Biochemist: This site on a nuclear transport factor 2 family protein mixes exposed aspartates with aromatic and aliphatic side chains. A binder has to cover the greasy patches without leaving charges stranded. The sequences come first.

Target: MPQTITQTVTDYVHAMAYADEGLMRDVFDPRASIVGTFEGEIEWLSLEDFVDQMRKSERGLPDHDPAFEIMGIDKEGDSASVKLTTRFDGMDFYEYLSLLERDGSWSIVHKLYHIKP

Starting minibinder: EEAYIWRAKDENGNTYYVVRFPNGRVYLTPEQAAEVARLLGEPELRPRRVDAARILRILERVLSR

Modelled complex:
Amino acid sequence: MPQTITQTVTDYVHAMAYADEGLMRDVFDPRASIVGTFEGEIEWLSLEDFVDQMRKSERGLPDHDPAFEIMGIDKEGDSASVKLTTRFDGMDFYEYLSLLERDGSWSIVHKLYHIKP
Amino acid sequence: EEAYIWRAKDENGNTYYVVRFPNGRVYLTPEQAAEVARLLGEPELRPRRVDAARILRILERVLSR
């Protein structure tokens, strides 16, 4: 079944909110990177580093909807950029996702994040 | 094993549901979600955790026609 940009981003948000490792690996390309500044230092994670971090969080299972808003989708052919706001672990983020379409499905190849104060 | 369900909106604001299994997921239309709820004995499908084997049997009925 075709996976739209919006479905991929929504699945990503639920994977993050629920610490769902398998879903996270499904929505990201395995070669993806996750980059941002945390406490003054650049964090530059592979997908597996990111999943390991998420596993250790031990977030509760879903009994509520995650808070997020897609602010914009900029698509050209099989390439896209998405800006969204999210809330995880009591922190609010601006997130910039880069996506590629392969075989009728969109995968995240890069996440850049900015933690809101 | 457990599965879980969430409700989401597509690009046009239309509601859909996702049933998330340990090794996959299924997207449901509102009509399919209503039938799943009926087979669960509930007035409507709501976000929650559910036994994976139970929901899989229900989905096999709903999706097979």

How do they meet?

Structural biologist: Every structure and outcome here is computed, with no assay behind it. The binder presents its strands to the target's helices and loops. Its Y4 and W6 lie against target Y18 and H14, while its R20 and R25 pair with target aspartates. Each design is compared with the reference, the best so far, and replacements carry forward only if that design improves on it.

Biochemist: What happens with L39E in the binder's helix, plus R48K and D51N on strand 4?

Structural biologist: The modelled interaction is essentially unchanged, so the starting sequence remains the reference. None of these positions touches the target steadily, before or after. Binder E11 loses its hydrogen bond to target T6, apparently at little cost.

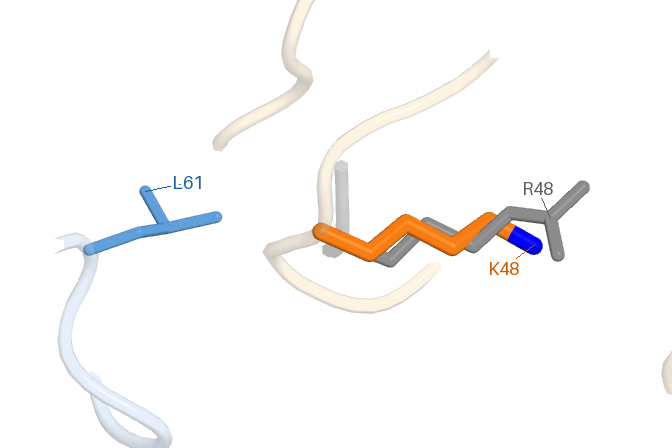
R48K near target L61, with the old side chain gray, the new one orange and the target blue. Only one of the repeated predictions is pictured each time, with dashes for its possible hydrogen bonds; the discussion ignores those that don't recur across predictions.

Biochemist: And E2Y on strand 1, E11K in a loop and Y27L on strand 3?

Structural biologist: The modelled interaction gets much weaker, with no reliable placement of the binder. E2 had no steady partner, but E11 touched target T6, and Y27 packed against target M1 and hydrogen-bonded to target Q3 and D11. Leucine cannot supply those bonds, which may contribute.

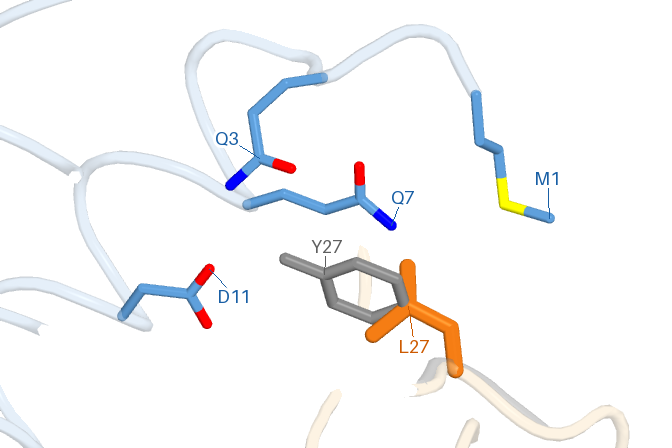
Y27L overlaid on the reference pose, with target M1, Q3, Q7 and D11.

Biochemist: What about E2I, Y4F and E11Y?

Structural biologist: A far weaker modelled interaction results, and the pose becomes uncertain. On strand 1, Y4 rested on target Y18 and hydrogen-bonded to target D20. Phenylalanine keeps the ring but lacks the hydroxyl, while E11Y puts a bulky ring beside target T6. Either could matter.

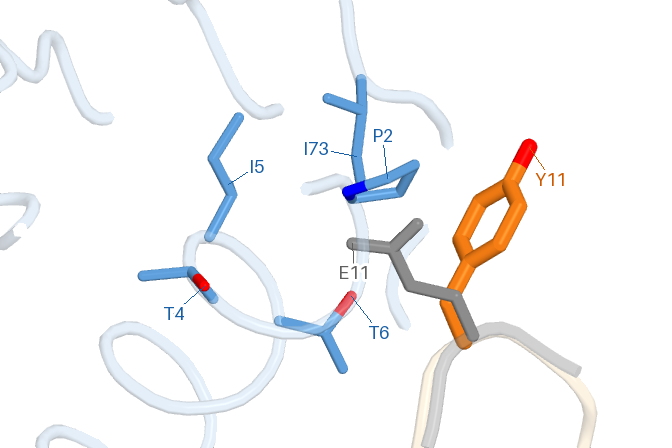
E11Y near target T4, I5 and T6.

Biochemist: Suppose K9E and D10E on strand 1 accompany E11K.

Structural biologist: That weakens the modelled interaction sharply, leaving no dependable pose. Binder K9 and D10 only grazed target T6, whereas E11 bonded to it. Two charge reversals so close together might disturb the turn.

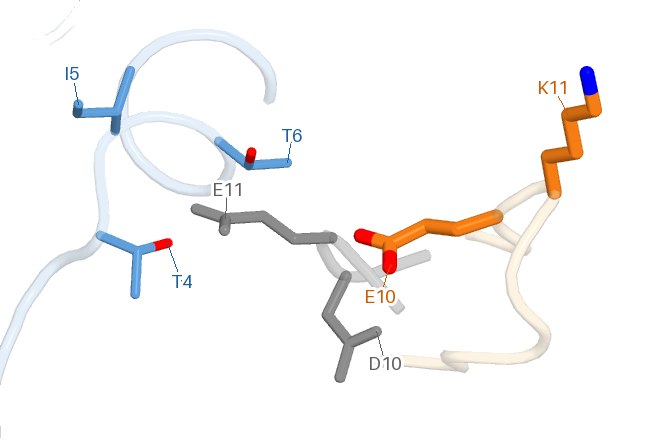
E11K and D10E overlaid on the reference pose, with target T4, I5 and T6.

Biochemist: How do E11Q and two strand 2 replacements, Y16A and R20A, fare?

Structural biologist: The modelled interaction is much weaker, and the binder's position is unresolved. Y16 lay against target Q7, and R20 formed a salt bridge with target D20 while covering target L23. Alanines probably reach none of these, so the milder E11Q cannot be judged separately.

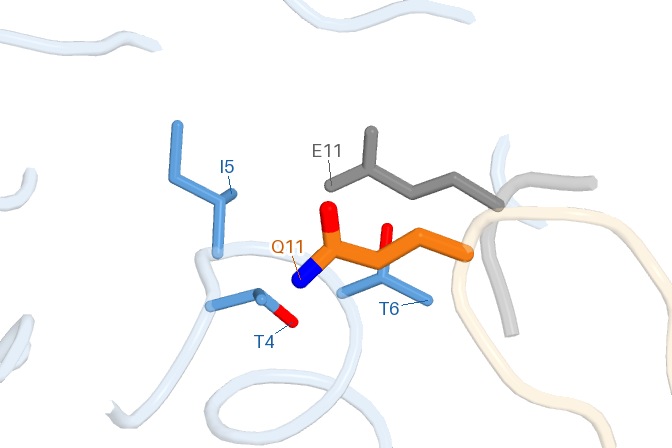
E11Q overlaid on the reference pose, with target T4, I5 and T6.

Biochemist: Take I5L on strand 1, L39E, and L45F in a loop.

Structural biologist: The modelled interaction gets stronger, and this design becomes the reference. Position 5, previously without a steady contact, makes a backbone hydrogen bond to target Y18. Positions 39 and 45 still have no steady partner. Elsewhere, binder R7 gains a salt bridge to target D65 and P47 meets target H64, while R25 loses target L23 and D26, and E11 its bond to target T6. This suggests a shift in how the binder sits, though no single replacement can be credited.

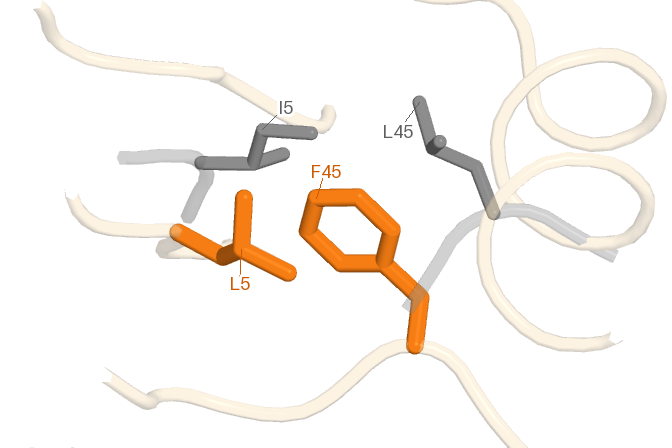
I5L and L45F, with no target residue close enough to draw.

Biochemist: From there, what do D10N, Y16Q and P47K do?

Structural biologist: They make the modelled interaction far weaker, with no trustworthy pose. Binder D10 and Y16 only brushed the target, but the loop residue P47 fitted against target H64 and D65. Flexible lysine may lose a shape that proline's ring maintained.

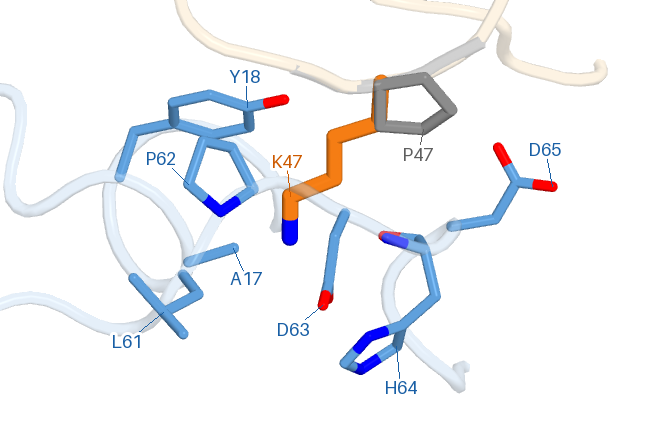
P47K overlaid on the reference pose, with target D63, H64 and D65.

Biochemist: And W6Q on strand 1, with E11H and R20H?

Structural biologist: The modelled interaction weakens greatly, and placement is doubtful. W6 packed against target H14, E11 now bonded to target T4, and R20 paired with target D20. Glutamine lacks tryptophan's broad face, and histidine is shorter than arginine and mostly neutral, so several losses are plausible.

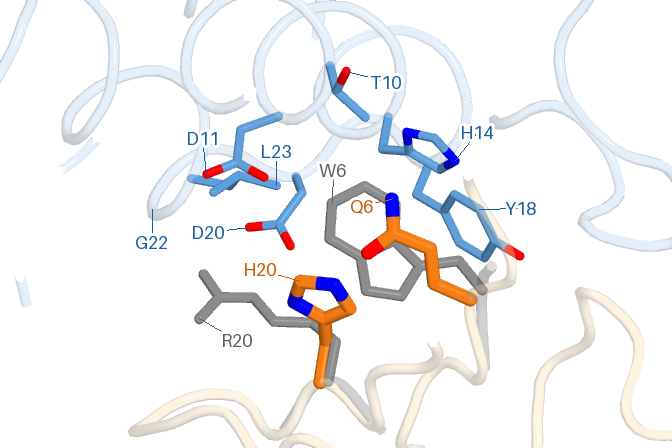
W6Q and R20H overlaid on the reference pose, with target H14, Y18, D20 and L23.

Biochemist: What follows from E11T, with R48Y and R49W on strand 4?

Structural biologist: Much weaker modelled binding, without a settled pose. R48 skimmed target Y18 and P62, and R49 had no steady contact in this reference. Large rings might crowd that edge, or threonine might fall short of target T4 and T6, which E11 reached.

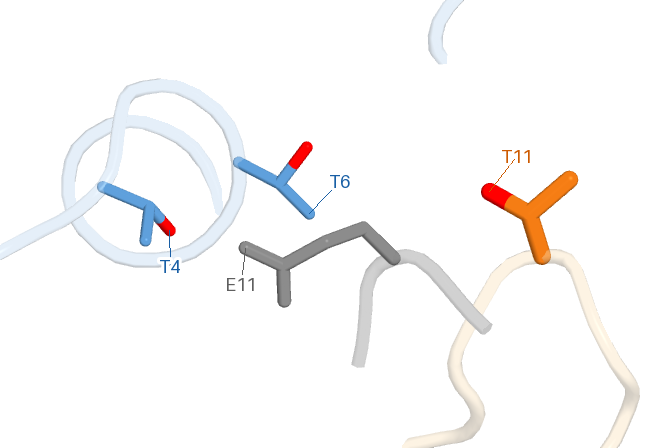
E11T overlaid on the reference pose, with target T4 and T6.

Biochemist: How about R48K, R49K and D51N?

Structural biologist: These give a stronger modelled interaction and a new reference. K48 goes from arginine's glancing contact to a backbone-to-backbone hydrogen bond with target P62. K49 now lies against target L61 and P62, and binder Y4 also reaches P62. N51 has no steady partner. Lysine keeps the charge with a smaller tip, perhaps letting the strand approach more closely. R48K and D51N accompanied no gain earlier, but the background differed, so R49K's role is not isolated.

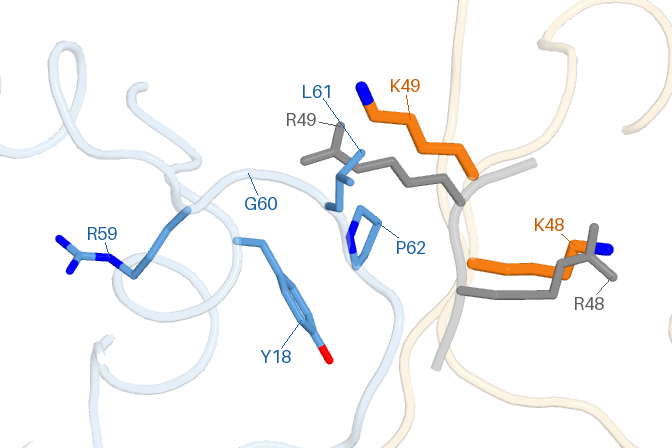
R49K and R48K beside target Y18, L61 and P62.

Biochemist: What of R7S and A8Q on strand 1, with R25F on strand 3?

Structural biologist: The modelled interaction becomes much weaker, and no pose is convincing. R7 paired with target D65 and made a backbone hydrogen bond to target H14, R25 paired with target D11, and A8 lightly touched target T10 and H14. Neither serine nor phenylalanine can form those salt bridges, a likely cost.

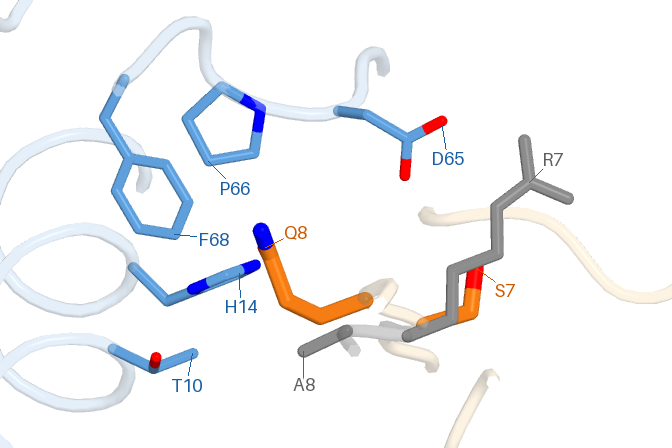
A8Q and R7S overlaid on the reference pose, with target T10, H14 and D65.

Biochemist: Consider R7Y, E11A and R20V.

Structural biologist: Modelled binding is far weaker, with the arrangement uncertain. The charges facing target D65 and D20 both disappear, and E11, which packed against target T6, is trimmed. Valine might suit target L23, but offers the neighbouring aspartate nothing.

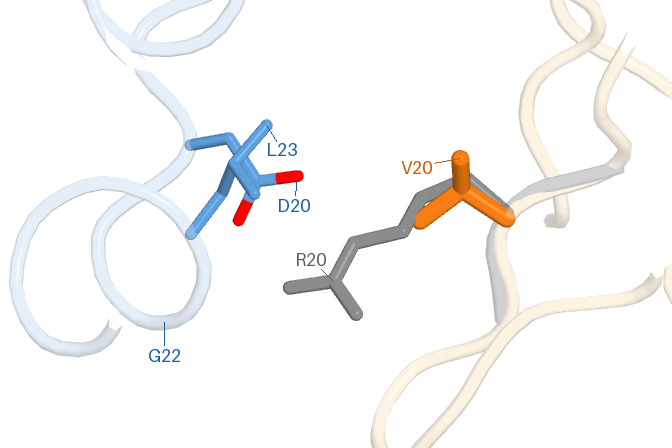
R20V overlaid on the reference pose, with target D20, G22 and L23.

Biochemist: And Y4M, R7Y and R20L together?

Structural biologist: There is a large weakening of the modelled interaction, and no reliable pose. Binder Y4 and R20 both supplied polar contacts to target D20, which methionine and leucine cannot reproduce. The ring against target Y18 and P62 also goes, as does the charge facing target D65.

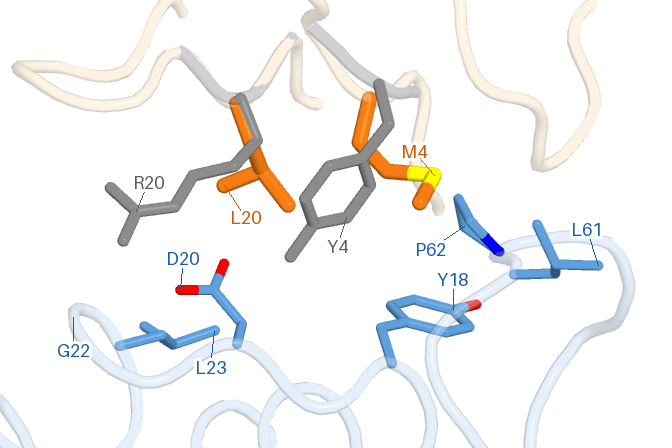
Y4M and R20L overlaid on the reference pose, with target Y18, D20, L23 and P62.

Biochemist: Where do Y4L, E11Q and P47F lead?

Structural biologist: To a much weaker modelled interaction, with the binder poorly located. Leucine lacks Y4's hydroxyl for target D20, and phenylalanine may be too large where P47 nestled against target D63, H64 and D65. E11Q keeps the size but removes the charge beside target T6.

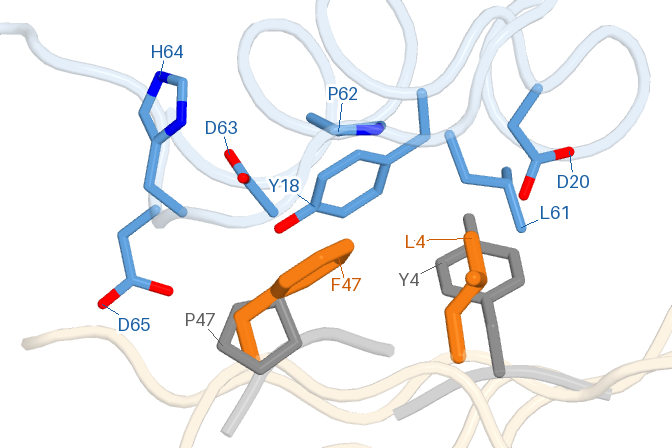
P47F and Y4L near target Y18, D20, D63, H64 and D65.

Biochemist: What about W6T, R20S and K49L?

Structural biologist: The modelled interaction turns far weaker, and the pose is in doubt. W6 spanned target H14 and Y18, and R20 reached target D20 and L23. Short side chains probably leave gaps at both places, masking whatever leucine does where K49 met target L61 and P62.

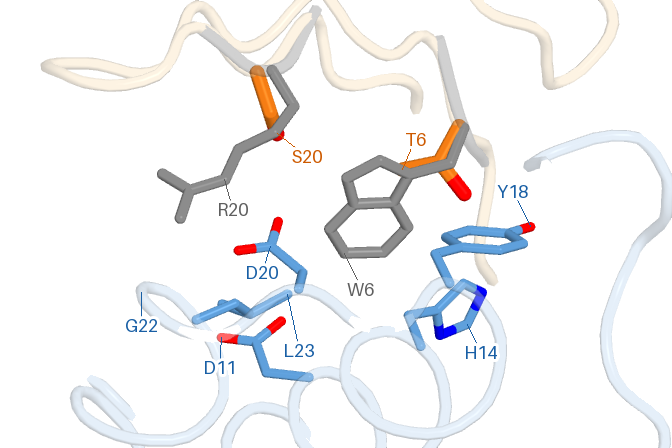
W6T and R20S overlaid on the reference pose, with target H14, Y18, D20 and L23.

Biochemist: How do W6Y, P47Y and K49R compare?

Structural biologist: They are much weaker in modelled binding, with no firm placement. Tyrosine offers target H14 and Y18 a smaller ring than tryptophan, yet adds bulk at position 47 beside target H64. Arginine may also fit less neatly than K49 against target L61 and P62.

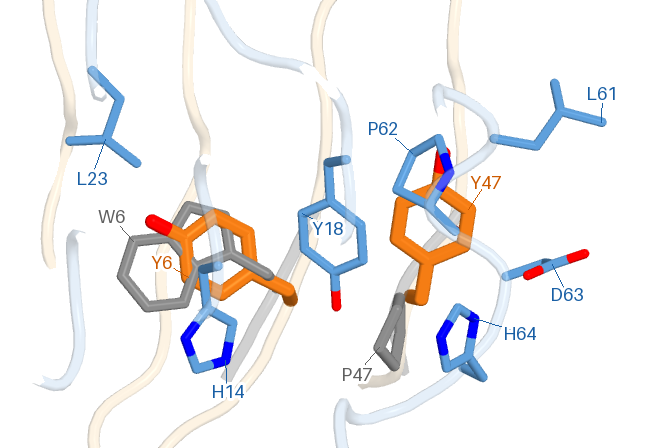
P47Y and W6Y overlaid on the reference pose, with target H14, Y18, P62 and H64.

Biochemist: And L5M, A8M and K49R?

Structural biologist: Again the modelled interaction is far weaker and the pose unreliable. L5 by now only brushed target P62, and A8 target T10 and H14. Methionine could crowd position 8, but an earlier reference accommodated R49, and the contacts do not clearly explain so large a loss.

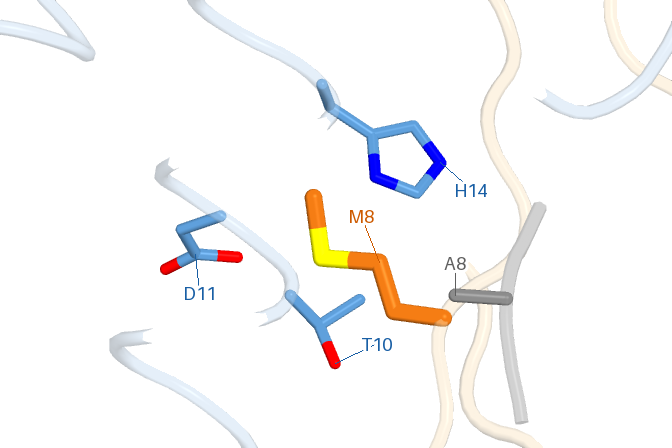
A8M beside target T10, D11 and H14.

Biochemist: Suppose W6Y comes with K48R and K49R.

Structural biologist: The modelled interaction gets much weaker, without a credible pose. Restoring the arginines may undo the lysines' close approach to target L61 and P62. Since both arginines once coexisted with a defined pose, the smaller ring against target H14 and Y18 is also suspect.

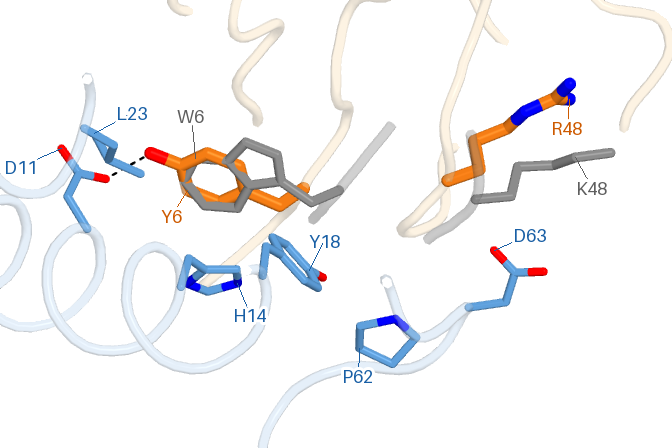
W6Y and K48R near target H14, Y18 and P62.

Biochemist: What happens with R7A, K9A and Y16R?

Structural biologist: A much weaker modelled interaction emerges, with placement unresolved. Binder K9 and Y16 made only light contacts around target T10. Removing R7's salt bridge to target D65 is the clearest chemical loss, though its share is unknown.

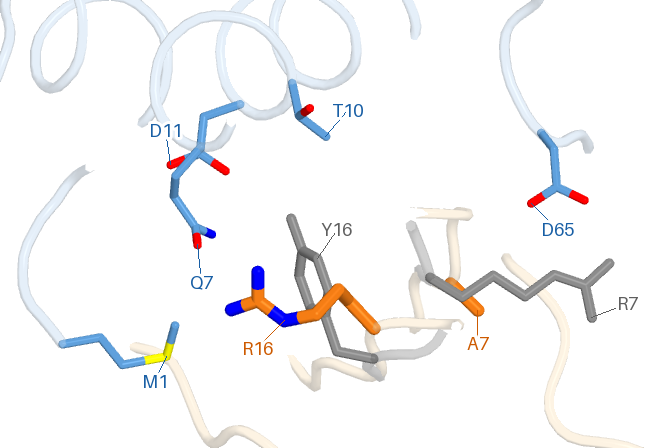
Y16R and R7A overlaid on the reference pose, with target Q7, T10, D11 and D65.

Biochemist: Which design comes out best overall?

Structural biologist: The one carrying I5L, L39E, L45F, R48K, R49K and D51N. Its modelled interaction is far stronger than the starting design's, and its interface is predicted with confidence.

Its sequence is: EEAYLWRAKDENGNTYYVVRFPNGRVYLTPEQAAEVARELGEPEFRPKKVNAARILRILERVLSR

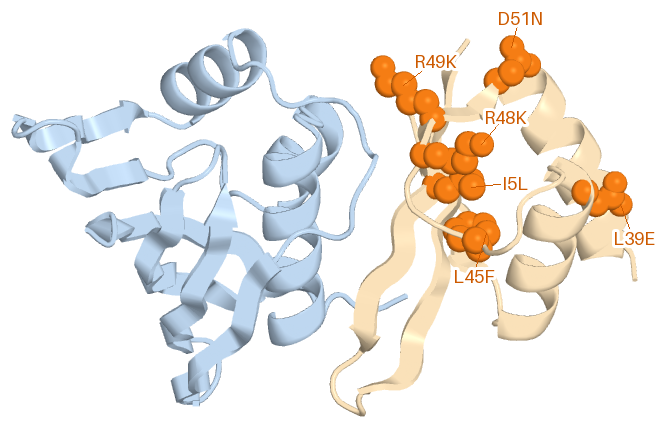
The whole final complex, with the target pale blue, the binder pale orange and side chains that differ from the start as orange spheres.

Biochemist: So what does this target want from a binder?

Structural biologist: The predictions favor aromatic cover surrounded by charge pairs. Binder Y4 supplies a ring for target Y18 and P62 and a hydroxyl for target D20. W6 spans target H14 and Y18, and Y27 meets target M1 and Q7. Arginines at binder positions 7, 20 and 25 answer target D65, D20 and D11, respectively. Along the target loop from L61 to D65, the predictions favor compact P47 followed by lysines at 48 and 49.

They also favor keeping binder E11 beside target T6, since every design replacing it was much weaker in the model. They disfavor shrinking the rings at 4, 6 and 27, neutralizing those three arginines, or adding bulk at 8 and 47 to 49. Because replacements always came in groups, each positional preference remains an inference.